# Mutating a nanobody against integrase

The target is integrase, or possibly one domain of it: MGKVVTFRTTARRDESWAVVAFTGRGTRIASIYPTRAAAEADCEWRNRQVAAYRNFLERNEIAIPRHTIRPYRRADLPRAWRPLPALGFLHGQC

The starting nanobody, numbered sequentially rather than by an antibody scheme: QVQLVESGGGLVQPGGSLRLSCAASGSISRDYLMGWYRQAPGKQRELVAHIVSNGKTDYADSVKGRFTISRDNAKNTVYLQMNSLKPEDTAVYYCNERRYTVDSDGFLTFGADDSWGQGTQVTVSS

Backbone model:
Amino acid sequence: MGKVVTFRTTARRDESWAVVAFTGRGTRIASIYPTRAAAEADCEWRNRQVAAYRNFLERNEIAIPRHTIRPYRRADLPRAWRPLPALGFLHGQC
Amino acid sequence: QVQLVESGGGLVQPGGSLRLSCAASGSISRDYLMGWYRQAPGKQRELVAHIVSNGKTDYADSVKGRFTISRDNAKNTVYLQMNSLKPEDTAVYYCNERRYTVDSDGFLTFGADDSWGQGTQVTVSS
Repeated sequence: MGKVVTFRTTARRDESWAVVAFTGRGTRIASIYPTRAAAEADCEWRNRQVAAYRNFLERNEIAIPRHTIRPYRRADLPRAWRPLPALGFLHGQC
Repeated sequence: QVQLVESGGGLVQPGGSLRLSCAASGSISRDYLMGWYRQAPGKQRELVAHIVSNGKTDYADSVKGRFTISRDNAKNTVYLQMNSLKPEDTAVYYCNERRYTVDSDGFLTFGADDSWGQGTQVTVSS
């Protein structure tokens, strides 16, 4: 008698919003933002880039990543953590 | 490493054609993705078409059947033939050469040494 548990959609006071990337072989925090709206915008942008490169990825047998957002504490990032650039452009670099 | 020079842009009426050229100088990687991107005012840069070093091509849905990417290895040049042009094709078109790696988790990363041209303006207007 199991029920589907709804994932939390609001951040606690000490949390930011992470964009999380999945390939089936791995999971990474791609980026982190102070607001949900910023994380949603980046997540949508990243998924559009994946769609634009989908055939290239498939033809070269490269995993097709998916992106979602979730609340995440910035303090929980590994010390060696680096952002994952979006496909198509180097994201987050100036 | 690689210098890219775009040419062939201009002003054209709807339904018209243009051919963009991207001349590459210098060393081109064995494992490359070359492509055309475009950016309209106030919009993000988007992929138009790309060609892989093995000759395979791909296109954005919005240009399939109208645009053709090709490569002349003797001239070290990539072309974008644009037919049946529409006002929504108006943008600055950029050529790009990208090297890539895939890590052990399966994530593709483009190298920091991406090469971009300066862009060529395409305007489709009645």

Every structure and outcome here comes from computation, not from a binding measurement.

## K56P, D105W and F110S

The binder's K56 grazes target R59. In CDR3, D105 lies against target G26 and hydrogen-bonds through its backbone to T23, while F110 rests on target Y53 and L87.

This variant is predicted to bind far worse, with no reliable placement on the target. Shrinking F110 to serine may remove hydrophobic support, though the proline or bulky tryptophan could also be responsible.

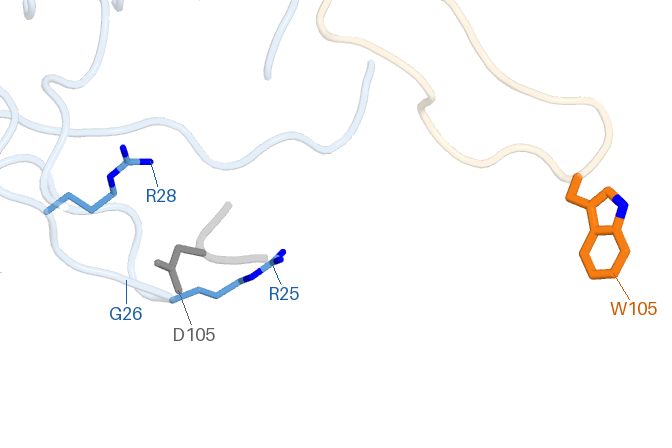
D105W is overlaid on the parent's pose near target R25, G26 and R28, with the old side chain gray, the new one orange and target residues blue. Dashes in these pictures mark polar contacts in a single prediction; a bond that most other predictions lack is treated as absent in the text.

## D58V, L108P and F110L

In CDR2, D58 hydrogen-bonds to target N55. The binder's L108 contacts target F56, I62 and L87, and F110 covers target Y53 and L87.

The result is a large predicted loss, without a dependable pose. All the replacements are nonpolar, so hydrophobicity alone seems insufficient, and proline may distort CDR3.

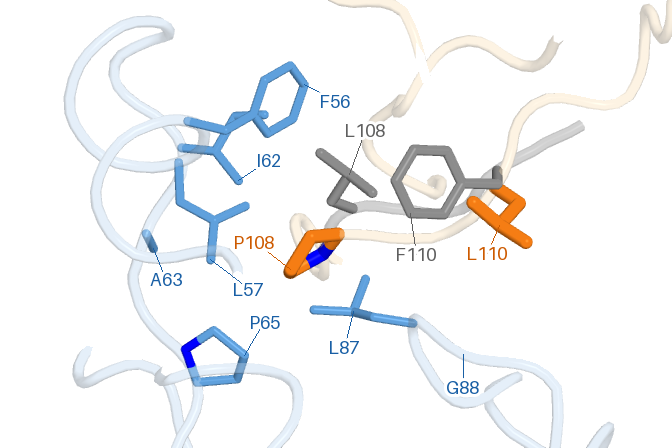
L108P and F110L are shown with target F56, L57, I62 and L87.

## R98Y and F110R

The binder's R98 hydrogen-bonds to the backbone of target G88, and F110 again starts against target Y53 and L87.

Together, the mutations are computed to be highly unfavorable, leaving the binding position uncertain. Arginine at 110 would bring charge into a largely nonpolar contact, and tyrosine may not reproduce the bond made by R98.

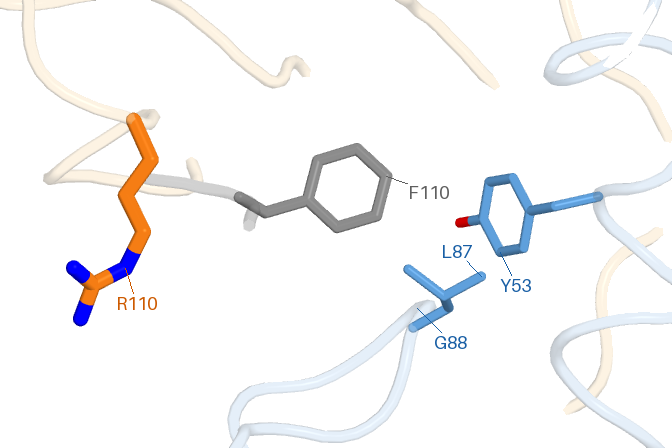
F110R is overlaid on the parent's pose beside target Y53, L87 and G88.

## L33R and T57I

L33, in CDR1, leans on the target's aromatic Y53 and F56. The binder's T57 only brushes target R59.

Predicted binding falls sharply, and no convincing complex emerges. L33R is the likelier cause, since it puts a long, charged side chain where leucine fitted against the rings.

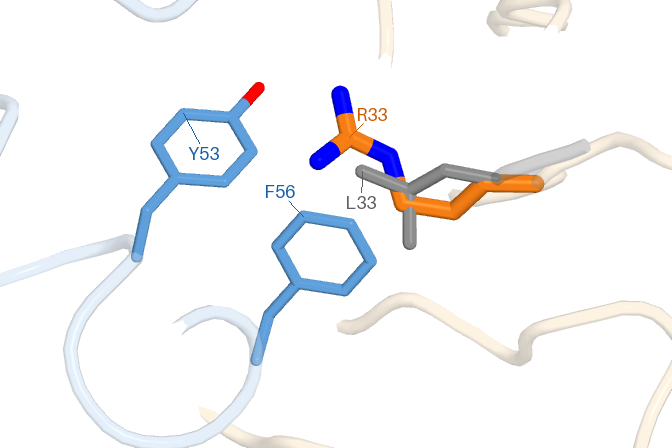
L33R is overlaid on the parent's pose with target Y53 and F56.

## L33I, K56E and L108K

The binder's L33 and L108 share target F56, with L33 also reaching Y53 and L108 reaching I62 and L87. Binder K56 skims target R59.

The combination is predicted to bind much worse and has no trustworthy pose. Burying lysine among hydrophobic residues would be costly, probably more so than the conservative change at 33.

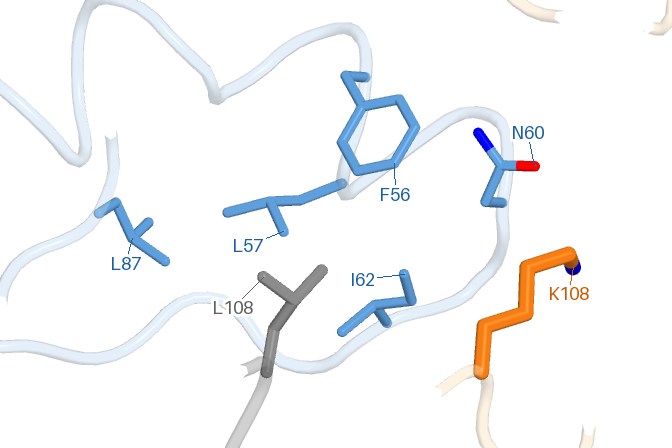
L108K is overlaid on the parent's pose near target F56, I62 and L87.

## F107Y and L108V

The binder's F107 nestles among target A21, F22, T23, G26, R28, P65 and L84. Its neighbor L108 meets target F56, I62 and L87.

A large loss is predicted, and the nanobody cannot be placed reliably. Adding a hydroxyl and shortening a side chain are modest changes, which suggests that this stretch of CDR3 needs a close fit.

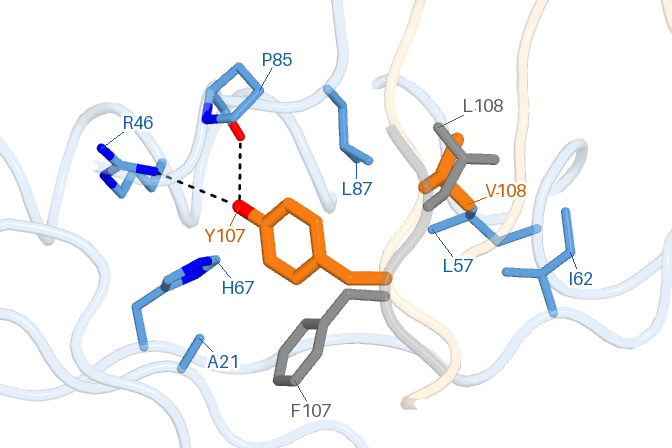
F107Y and L108V are shown with target A21, L57, I62 and L87.

## L33Q and F107I

These mutations alter separate contacts: binder L33 with target Y53 and F56, and binder F107 with the pocket around target A21 and L84.

The pair is computed to be very unfavorable, with an unresolved pose. Glutamine makes one contact more polar, while isoleucine may fill the other less well than a flat ring.

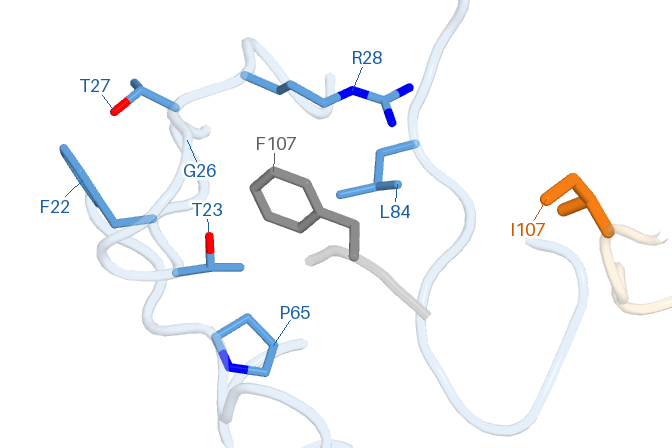
F107I is overlaid on the parent's pose among target F22, T23, R28, P65 and L84.

## F107W and T109S

The binder's F107 fills its target pocket, whereas T109 makes only glancing contact with target L84.

This variant is predicted to bind worse, again without a secure pose. Because T109 contributes little contact, the larger tryptophan is the main suspect and may crowd the pocket.

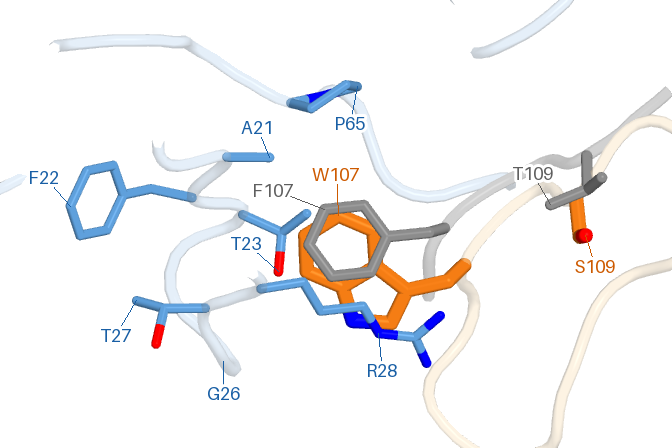
F107W and T109S are shown with target A21, F22, T23, R28 and P65.

## D58Y, R98S and F107Y

Binder D58 and R98 hydrogen-bond to target N55 and G88, respectively, and F107 occupies its pocket.

The predicted loss is large, and the docking is uncertain. Both hydrogen bonds are put at risk, so this second appearance of F107Y still does not reveal its individual cost.

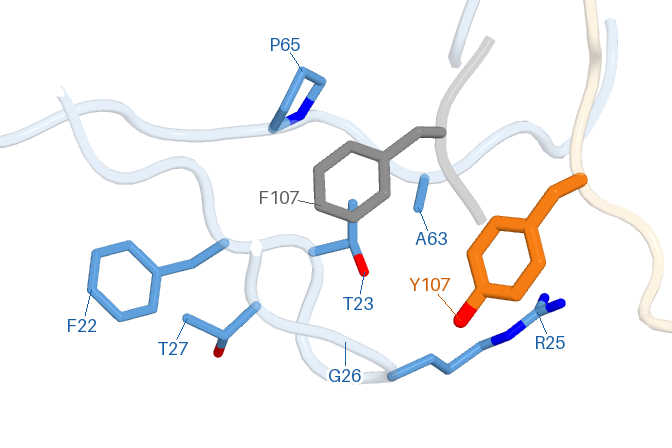
F107Y is overlaid on the parent's pose near target F22, T23, G26 and P65.

## D105Q and F107H

The binder's D105 lies along target T23 and G26, which also line the pocket holding F107.

With these changes, the nanobody is predicted to bind far worse and finds no dependable position. Histidine is smaller and more polar than phenylalanine, and glutamine removes a negative charge near target R28. Either could matter.

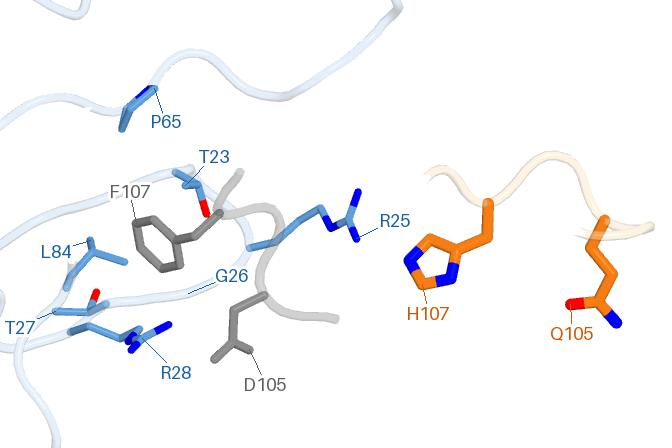
F107H and D105Q are overlaid on the parent's pose with target T23, G26, R28 and L84.

## S53G, K56S and D58I

All these mutations fall in CDR2. Binder S53 has no persistent target contact, K56 grazes target R59, and D58 hydrogen-bonds to target N55.

The variant is predicted to bind better and becomes the parent. Binder I58 now lies against target A52, Y53 and F56, S56 hydrogen-bonds to target R59, and G53 makes no steady contact. Elsewhere, binder L47 gains contact with target Y53, H50 hydrogen-bonds to that tyrosine, and D105 forms a salt bridge with target R28.

Isoleucine plausibly suits the nonpolar face of the target helix, and removing lysine may relieve repulsion from R59. The earlier valine and tyrosine at 58 came with CDR3 mutations that could have masked a benefit. No single change can take the credit here.

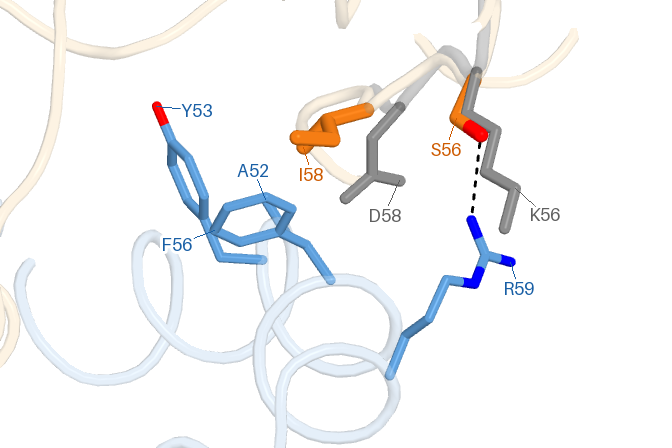
D58I and K56S are shown with target A52, Y53, F56 and R59, with the old binder laid onto the new pose.

## Y100P and D103F

In the new parent, Y100 contacts target F56 and I62 and hydrogen-bonds to N60. Binder D103 forms a salt bridge with target R28.

These mutations are computed to be strongly unfavorable, and no reliable pose remains. Losing both an aromatic contact and a charge pair is a likely explanation, and proline may also reshape CDR3.

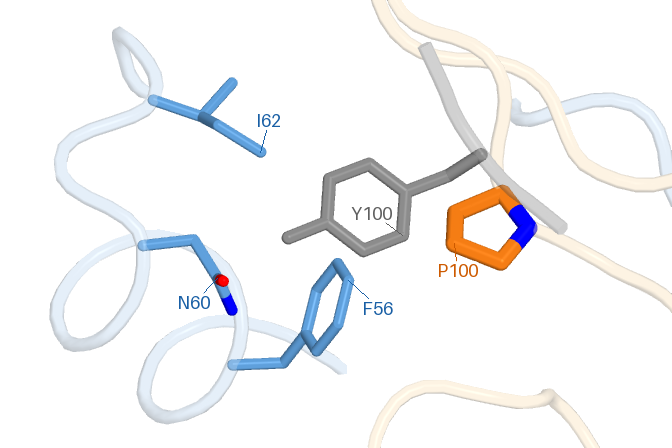
Y100P is shown with target F56, N60 and I62.

## I58L, D105E and G106E

Binder I58 contacts target A52, Y53 and F56. D105 engages target T23, G26 and R28, while G106 lightly touches target T23, R25, I62 and A63.

The outcome is a predicted loss, with a shifted pose. Binder E105 keeps the R28 salt bridge and E106 adds one to target R25, but L58 loses target F56 and F107 loses P65. In the framework, Y37 and R45 leave target F89, while R45 and W116 pick up L90. The new charge pair apparently fails to offset the altered fit.

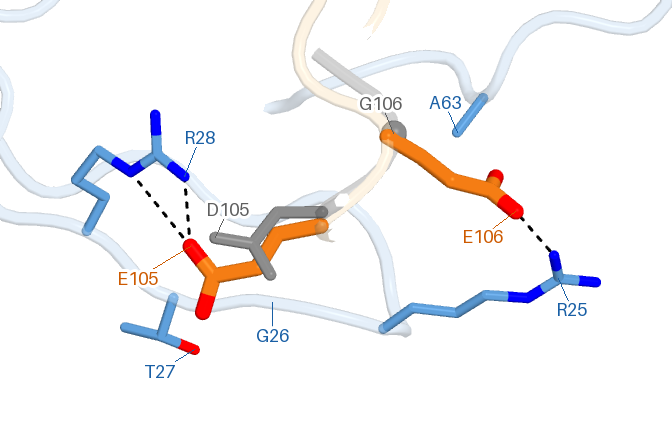
D105E and G106E are shown with target R25, G26, R28 and A63.

## I58L, Y59I and F107M

Binder I58 rests on target A52, Y53 and F56, Y59 just reaches target A52, and F107 sits in its pocket.

Predicted binding is worse, and the placement is unreliable. The previous variant retained a pose with I58L, which points toward the other mutations. Flexible methionine may be a poor substitute for the rigid ring at 107.

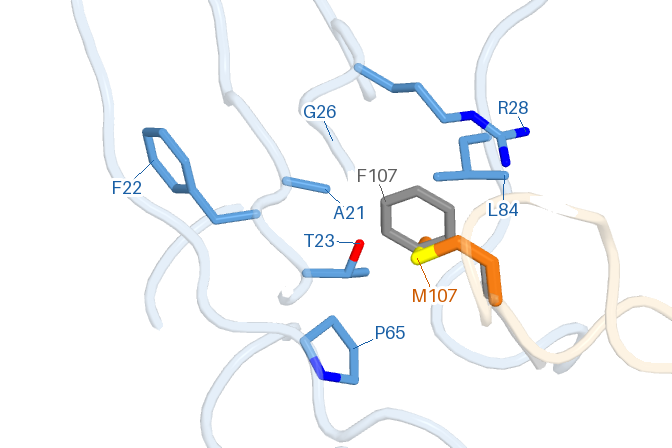
F107M is shown among target A21, F22, T23, R28, P65 and L84.

## I58F and D103N

This variant changes binder I58, against target A52, Y53 and F56, and neutralizes D103, which pairs with target R28.

Predicted binding is about the same, so the parent stays. The pose shifts, with F58 retaining target A52 and Y53 and N103 only skimming R28. Target F89 exchanges binder Y37 and R45 for L33 and H50. The D103 salt bridge may be dispensable, perhaps because D105 also pairs with R28, although F58 could be masking its loss.

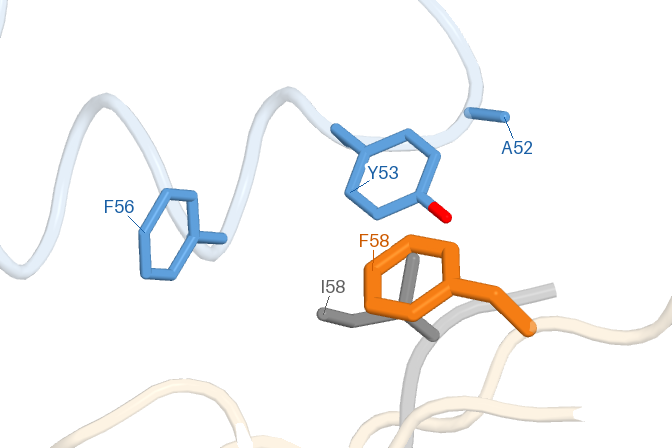
I58F is shown with target A52, Y53 and F56.

## N54E and Y100F

The binder's N54 has no lasting target contact. Y100 lies against target F56 and I62 and hydrogen-bonds to N60.

A large predicted gain makes this variant the parent. F100 contacts target F56, N60 and I62, while E54 still has no steady partner. As the pose shifts, binder D31 gains a salt bridge to target R59 and a backbone hydrogen bond to N60, and L33 gains contact with target Y53. Framework contacts from Y37, R45 and L47 to target F89 or Y53 are lost.

Removing the hydroxyl may let CDR1 settle against the target helix. E54 could also help through longer-range electrostatics, and the two effects cannot be separated.

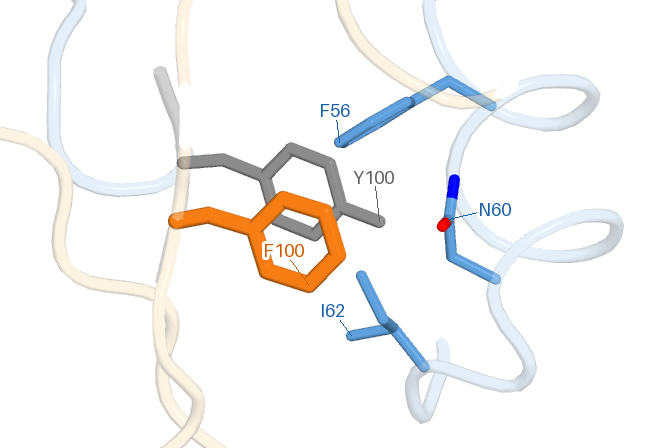
Y100F is shown with target F56, N60 and I62.

## F100L and G106K

Binder F100 sits against target F56, N60 and I62, and G106 brushes target T23 and R25.

This pair is predicted to bind far worse, with no credible pose. Leucine, like the earlier proline, lacks an aromatic ring, while lysine brings positive charge near target R25. Glutamate at 106 also accompanied a loss, so glycine's small size or flexibility may matter.

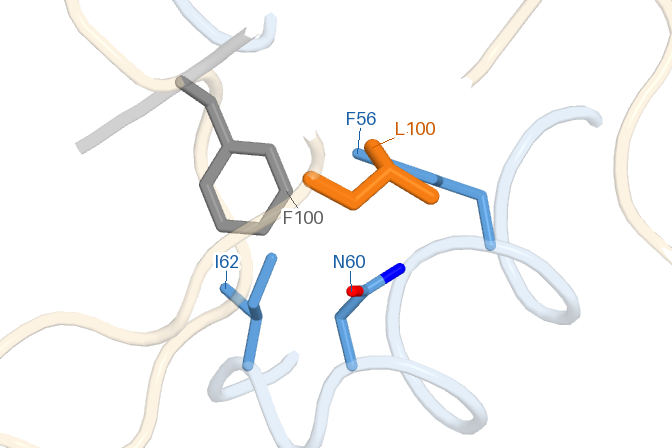
F100L is overlaid on the parent's pose with target F56, N60 and I62.

## D31Q, H50P and S104A

Binder D31 bonds to target R59 and N60. H50 hydrogen-bonds to target Y53 and contacts F89, and S104 grazes target R25.

The changes are computed to be highly unfavorable. Q31 has no steady contact and P50 keeps only target F89, although A104 gains a backbone hydrogen bond to target R25. Binder L33, R98 and L108 lose target Y53, F89 and I62, respectively. Removing the polar anchors at 31 and 50 probably loosens the surrounding interface.

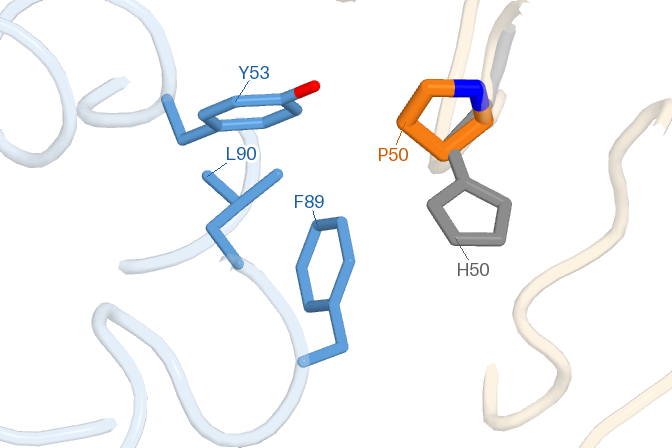
H50P is shown with target Y53, F89 and L90, with the old binder laid onto the new pose.

## The resulting design

The best design carries S53G, N54E, K56S, D58I and Y100F. It is predicted to bind far better than the start, with a confidently modelled interface.

Its sequence is: QVQLVESGGGLVQPGGSLRLSCAASGSISRDYLMGWYRQAPGKQRELVAHIVGEGSTIYADSVKGRFTISRDNAKNTVYLQMNSLKPEDTAVYYCNERRFTVDSDGFLTFGADDSWGQGTQVTVSS

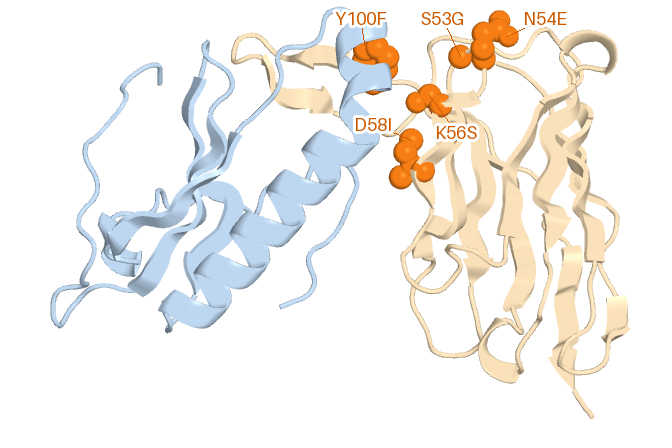
The final complex is shown with the target pale blue, the binder pale orange and side chains that differ from the start as orange spheres.

## What this target wants from a binder

The predictions favor hydrophobic coverage of target Y53, F56, I62, L87 and F89, supplied by binder L33, V52, I58, F100, V102, L108 and F110. Position 58 appears to accept isoleucine or phenylalanine, and position 100 does best with an aromatic ring. They also favor keeping F107 in the pocket around target A21, T23, R28 and L84, since every variant replacing it fares worse.

Around these contacts, the favored design has acidic D31 facing target R59, acidic D103 and D105 facing R28, and H50 hydrogen-bonding to Y53. Small S56 lies against target N55, and R98 against F89.

The predictions argue against charge at binder positions 33, 108 and 110, proline at contact positions, and large replacements for G106. Because every variant combines mutations, these preferences for individual positions remain inferences.